Q: The target is a DUF6883 domain-containing protein from Imperialibacter: MKVIVEKEKITRYLLNTDHPDGSSKAYFFIKHGFQVNHWKAFENALLAHFEQFQSSNAQEITPFGLKYILTGYIETPNGESVLIKSVWFKEKEANFLKLVTAYPY

The starting nanobody, numbered sequentially, is: QVQLQESGGGLVQPGGSLRLSCAASGSTVRIGPMGWYRQAPGKQREQVATIAVAGFTNYADSVKGRFTISRDNAKNTVYLQMNSLKPEDTAVYYCNARLYLPGYREADSWGQGTQVTVSS

In silico complex, binder last:
């Protein structure tokens, strides 16, 4: 099963301080050292978080697929480990999970 | 429980090099950032360098450009390459690992320390 963090999810939402729904999440992650122009570092951190905490996920079945909710630490450029929730989704027919969102817990 | 085994310390002349290693062993506890701290006699323990599973590194200003931290995530082993050593680098060097425990708890695990002495 592939696990995907889309570039646009990072650059247009999670690290976008002007996003109407995501700006507070963006301020949080930027405060901890993540930068839009180094979006791959955030991708790597989110994937490491998924790998470390996927076994303690909560799953929700929806009409459109499976929703995975993880609570666990993400490692940050400032040298901190901070506790977050992350939400991942697998569409019914898909062979991959995509990041939906992440936020402080 | 996690045990940290350090190796690679010793006596070296100014300008010399040493490579420290620290292997974590034990149960299937989630291991997060690893790093090296040092303590000289009469001084407080200070961070030397840290490295995250995701690859983020942080260095003390006093060692930037001379020390390089790296890790092998598959072996849970961290390394510190120390070049251009100075007498002020003389200290006991401690390995640290941050552990992610059940119930959203964190703990630090520490090695016993390895002596590095830089002296003419």
């Amino acid at each position: 099963m592939k696990v995907i963090v889309e570039k646009e999810k990072i650059t247009r939402y999670l690290l976008n301080t002007d996003h109407p729904d995501g700006s507070s999440k963006a301020y949080f992650f930027i405060k901890h050292g993540f930068q839009v122009n180094h979006w791959k570092a955030f991708e790597n951190a989110l994937l490491a978080h998924f790998e470390q905490f996927q076994s303690s996920n909560a799953q929700e079945i929806t009409p459109f697929g499976l929703k995975y909710i993880l609570t666990g630490y993400i490692e940050t450029p400032n040298g901190e480990s901070v506790l977050i929730k992350s939400v991942w989704f697998k569409e019914k027919e898909a062979n991959f999970l995509k990041l939906v969102t992440a936020y402080p817990y | 429980q996690v045990q940290l085994q350090e190796s690679g310390g010793g006596l070296v002349q100014p300008g010399g090099s040493l490579r420290l290693s620290c292997a974590a062993s034990g149960s299937t506890v989630r291991i997060g950032p690893m790093g090296w701290y040092r303590q000289a006699p009469g001084k407080q323990r200070e961070q030397v360098a840290t490295i995250a599973v995701a690859g983020f590194t942080n260095y003390a200003d006093s060692v930037k450009g001379r020390f390089t931290i790296s890790r092998d995530n598959a072996k849970n082993t961290v390394y510190l390459q120390m070049n251009s050593l100075k007498p002020e680098d003389t200290a006991v060097y401690y390995c640290n690992a941050r552990l992610y425990l059940p119930g959203y708890r964190e703990a630090d695990s520490w090695g016993q320390g390895t002596q590095v002495t830089v002296s003419s």

A: Every structure, gain, loss and neutral effect here is computed rather than measured.

Q: Suppose A52S+Y100F were present. Would the nanobody become a poorer binder?

A: Yes, a far poorer one, by prediction. In the starting design, A52 in CDR2 rests against target E75, while Y100 in CDR3 hydrogen-bonds to target E75 and S81. Phenylalanine lacks the necessary hydroxyl, but the variant has no reliable pose, and neither mutation can be singled out.

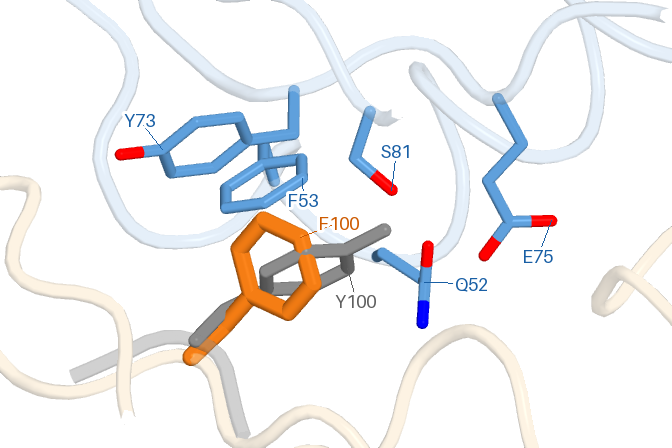
Y100F overlaid on the earlier pose near target F53, Y73, E75 and S81, with the old side chain gray, the new orange and target residues blue. Here and below, any dashes link polar atoms that lie close in one sampled model; the text goes by what most predictions agree on, which may be fewer bonds.

Q: Would G32K+P33S, in CDR1, make the binder better?

A: Probably not; it looks worse. Where glycine only grazed the target, K32 lies against its E75 and hydrogen-bonds to its S81. But S33 loses proline's contact with E75, and the binder's V53 also lets go of that residue, which may outweigh the gains.

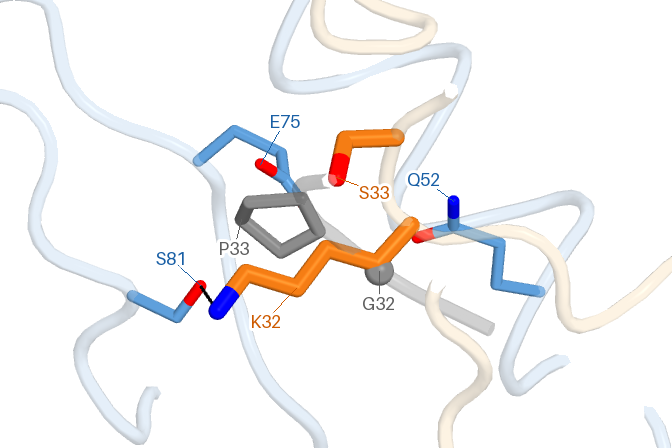
G32K+P33S with target Q52, E75 and S81.

Q: How should R30S+N58R+Y100E rank against the incumbent, still the starting design?

A: Far below it, with no dependable pose predicted. R30 in CDR1 touched target F53 and hydrogen-bonded to target S55 and the Q52 backbone; N58 in CDR2 only brushed the target. Serine shortens the reach at 30, and E100 would put a negative charge near target E75, plausibly a repulsive pairing.

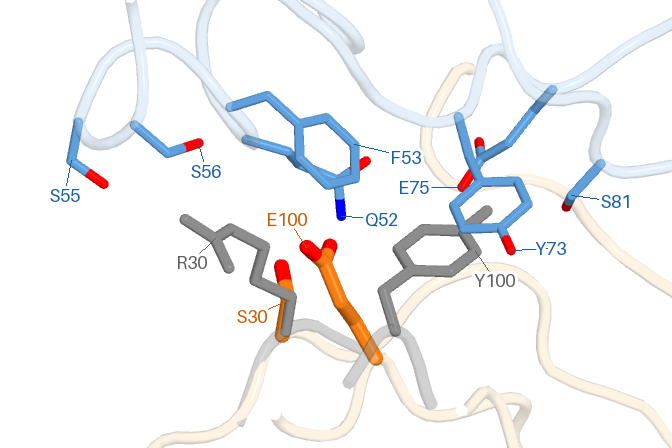
Y100E and R30S overlaid on the earlier pose near target Q52, F53, S55 and E75.

Q: Would R30I+P33G+Y104H be a stronger or weaker candidate?

A: Stronger, the predictions suggest, and it becomes the incumbent. I30 trades arginine's hydrogen bonds for packing against target Q52 and F53. G33, with the backbone NH that proline lacks, gains a backbone hydrogen bond to target E75, although the binder's A54 loses one and now touches target N44. In CDR3, H104 gives up target Y105 but retains T71, L83 and a backbone bond to Y73. The credit can't be divided.

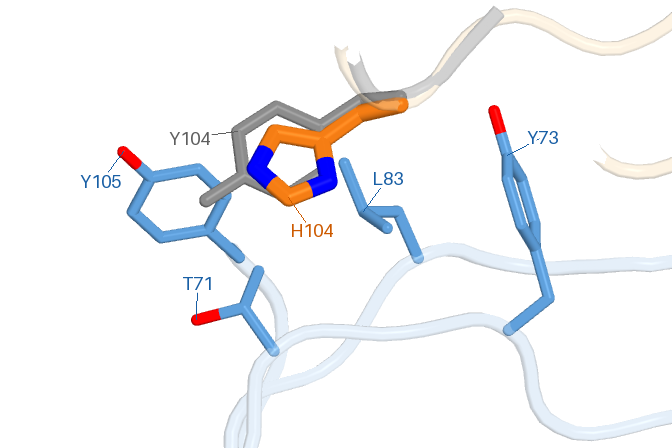
Y104H with target T71, Y73, L83 and Y105.

Q: Is V53I+A54S+Y100R likely to strengthen binding?

A: No, it is predicted to weaken it greatly, leaving the pose uncertain. In CDR2, V53 held target E75 and A54 met target N44. Arginine could in principle pair with E75, but may be a poor substitute for the ring that lay against target F53 and Y73.

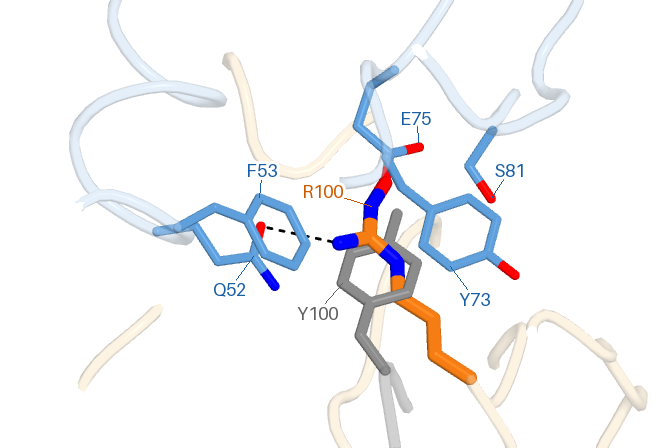
Y100R with target Q52, F53, Y73, E75 and S81.

Q: Is G32P+F56D+Y100N neutral for binding?

A: No, it is computed to be very detrimental, with no settled pose. F56 in CDR2 occupied a largely nonpolar patch including target F34, A41, A45 and P77, an unlikely home for aspartate. The ring at 100 goes too, and proline restricts the backbone at 32.

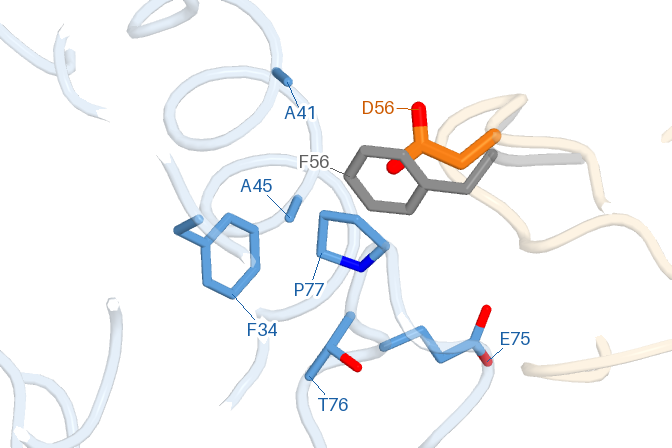
F56D overlaid on the earlier pose near target F34, A41, A45 and P77.

Q: Suppose G33S+Y100K were present. Would binding suffer?

A: Yes, severely, according to the prediction, which finds no convincing pose. Serine could still offer G33's backbone bond to target E75, so suspicion leans toward lysine, which lacks tyrosine's flat face for target F53 and Y73.

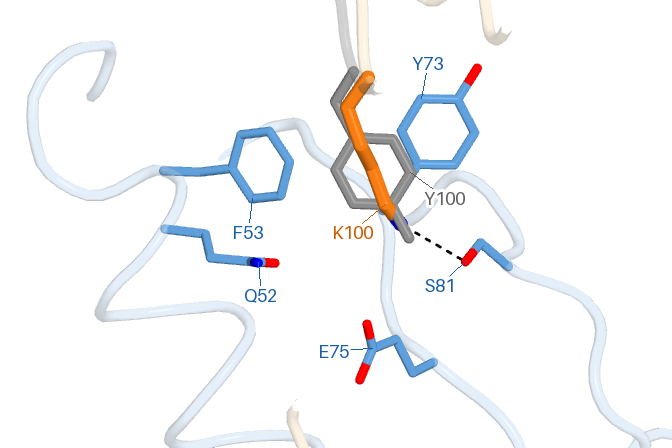
Y100K with target F53, Y73, E75 and S81.

Q: Would I30M+G33A+A54L improve the binder?

A: Probably not; it looks much worse, and its placement is unreliable. I30 sat against target Q52 and F53, G33 bonded to target E75, and A54 touched target N44. Leucine might crowd the helix carrying N44, but the old contacts don't settle the cause.

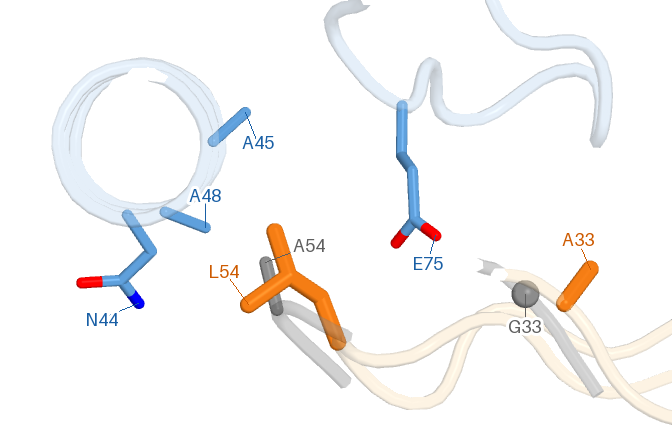
A54L and G33A with target N44, A45, A48 and E75.

Q: Where should G33R+Y100F+E106I rank against the incumbent?

A: Above it, by prediction, so these mutations carry forward. R33 keeps the backbone bond to target E75 and adds a hydrogen bond to the target's G79 backbone. F100 loses tyrosine's hydrogen bonds yet still nestles against target F53, Y73, E75 and S81, so the hydroxyl appears dispensable here. In CDR3, I106 replaces an acid beside target Y73 with a nonpolar group, which may suit that ring better.

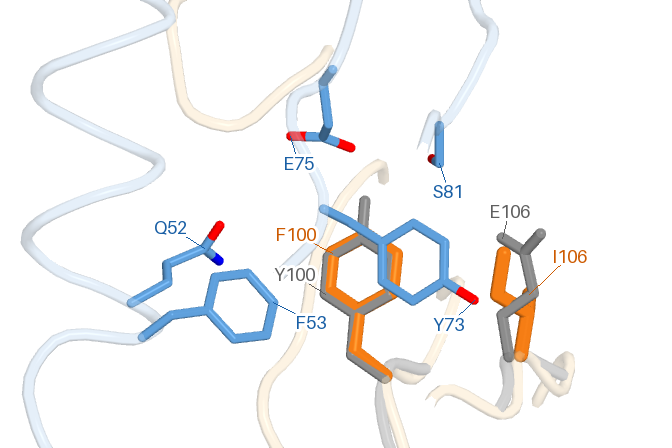
Y100F and E106I with target F53, Y73, E75 and S81.

Q: Would R33L+A54Y+F100L make a stronger or weaker candidate?

A: Much weaker, it seems, with no trustworthy pose in the prediction. L33 has no side-chain donor for the target's G79 backbone, Y54 brings bulk toward target N44, and L100 is nonpolar but lacks the ring. Any of these could contribute.

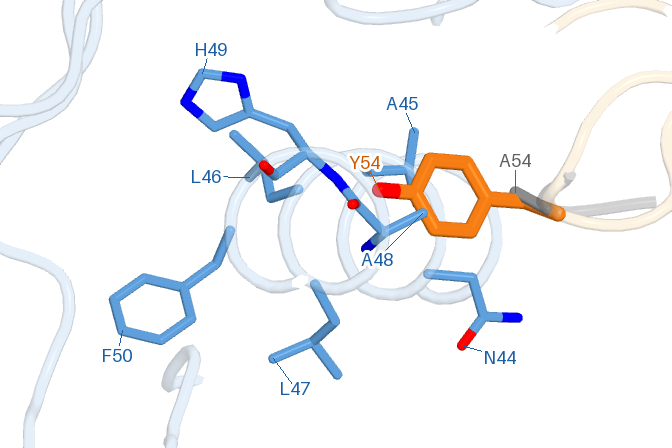
A54Y overlaid on the earlier pose near target N44, A45 and A48.

Q: Is A54S+I106P+A107E likely to tighten binding?

A: No, a large weakening is predicted. S54 still meets target N44, P106 still meets target Y73, and position 107 makes no lasting contact either way. However, the binder's H104 loses target T71 and L83, perhaps because proline reshapes CDR3.

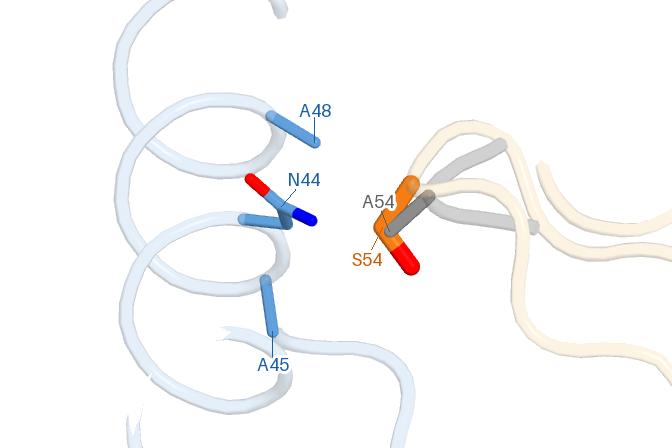
A54S with target N44, A45 and A48.

Q: Is I31F+F56L+F100G a neutral change?

A: No, it is predicted to be highly detrimental, and the pose is unresolved. I31 in CDR1 bonded through its backbone to target Q52, which phenylalanine could also do. The likelier costs are a smaller side chain in the patch around target F34 and none at all against target F53 and Y73.

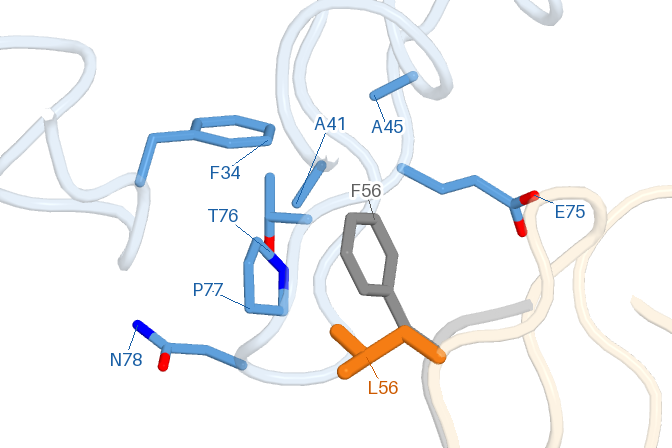
F56L overlaid on the earlier pose near target F34, A41, A45 and P77.

Q: Suppose G32H+F56T+F100P were present. Would the binder be poorer?

A: Yes, much poorer in the prediction, with no credible pose. Histidine adds bulk where G32 skimmed target Q52 and E75. Threonine and proline probably cannot cover the broad target surfaces that F56 and F100 did.

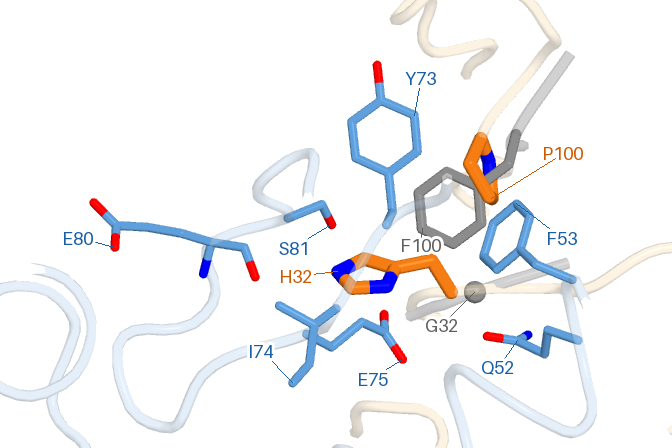
F100P and G32H overlaid on the earlier pose near target Q52, F53, Y73 and E75.

Q: Would A54M+F56H make the binder better?

A: Probably not; it looks worse. M54 reaches target A45 as well as N44. H56 touches target P77 and hydrogen-bonds to its backbone, but abandons the rest of phenylalanine's patch, including F34 and A41. A smaller, polar ring seems less suited to that surface.

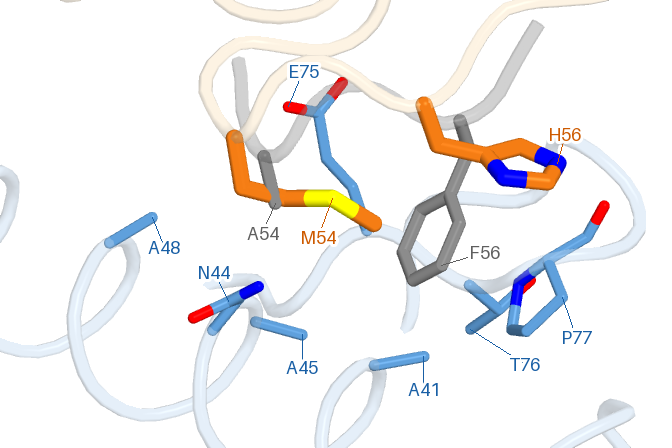
F56H and A54M with target A41, N44, A45 and P77.

Q: How should R98Q+F100I rank against the incumbent?

A: Far below it, as computed. In CDR3, Q98 keeps arginine's hydrogen bond to target S81 but loses the one to the G79 backbone. I100 retains target F53 and Y73 while losing E75 and S81. The binder's R33 also loses its bond to E75, though A54 gains one. The grip on this target strand apparently loosens.

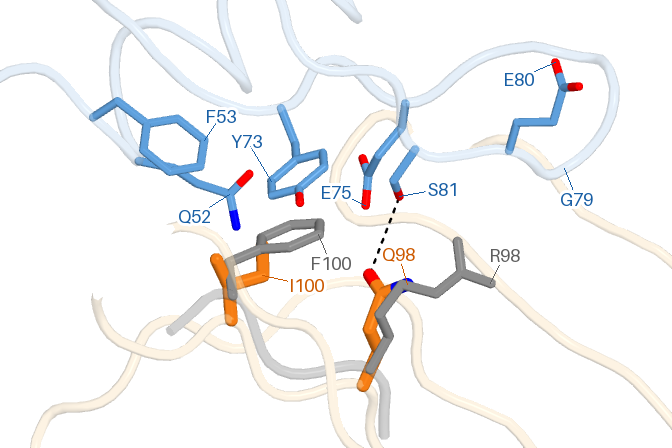
F100I and R98Q with target F53, Y73, E75, G79 and S81.

Q: Would V53Q+I106W be a stronger or weaker candidate?

A: Weaker, the modelling suggests. Q53 preserves the backbone bond to target E75 and adds packing and a hydrogen bond with target Q52. W106 lies against target Y73, as isoleucine did. The contacts don't explain the decline.

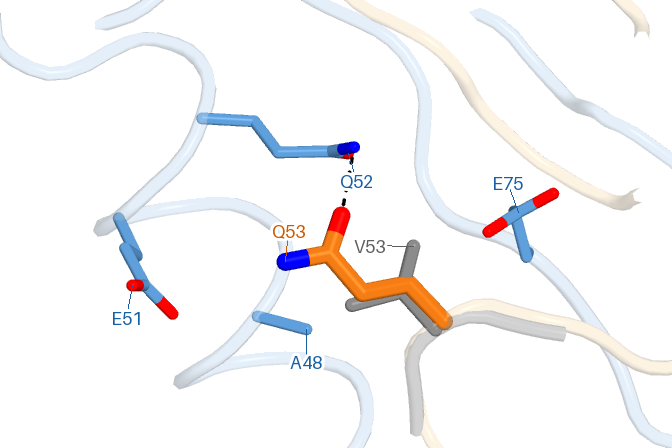
V53Q with target A48, E51, Q52 and E75.

Q: Is A52S+A54S likely to strengthen binding?

A: Yes, that is the prediction, and it becomes the incumbent. S52 touches target E75 and S54 touches target N44, just as the alanines did. Small hydroxyls may suit these polar neighbors, but neither shows a new hydrogen bond to the target. Both mutations appeared in losing trials, so their company evidently matters.

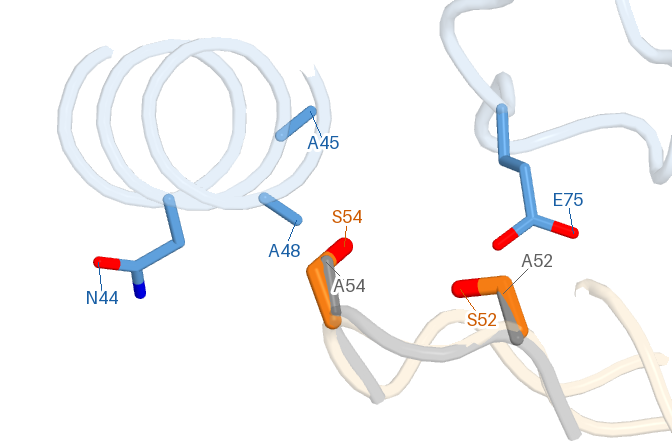
A54S and A52S with target N44, A45, A48 and E75.

Q: Which design is best overall?

A: That one, carrying R30I+P33R+A52S+A54S+Y100F+Y104H+E106I. It is predicted to bind far better than the start, with a confidently modelled interface: QVQLQESGGGLVQPGGSLRLSCAASGSTVIIGRMGWYRQAPGKQREQVATISVSGFTNYADSVKGRFTISRDNAKNTVYLQMNSLKPEDTAVYYCNARLFLPGHRIADSWGQGTQVTVSS

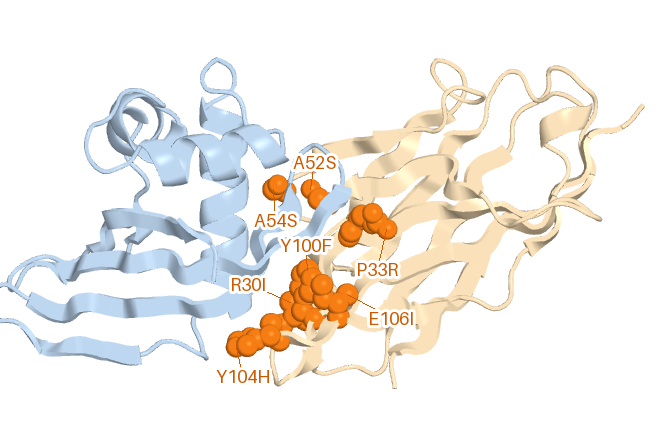
The final complex, with the target pale blue, the binder pale orange and side chains differing from the start as orange spheres.

Q: What does this target want from a binder?

A: The predictions favor aromatic anchors: phenylalanine at 56 against target F34, A41, A45 and P77, and phenylalanine or tyrosine at 100 against target F53 and Y73. Around them, they favor backbone hydrogen bonds from binder positions 31 to target Q52, 33 and 53 to target E75, and 104 to target Y73. Arginines at 33 and 98 reach the target's G79 backbone. Isoleucines at 30 and 106 meet target aromatic rings, H104 covers target T71 and L83, and small serines suit 52 and 54.

They disfavor replacing F56, a nonaromatic residue at 100, bulk at 54, leaving glycine at 32 and possibly introducing proline at 106. Because the mutations came in groups, each preference remains an inference.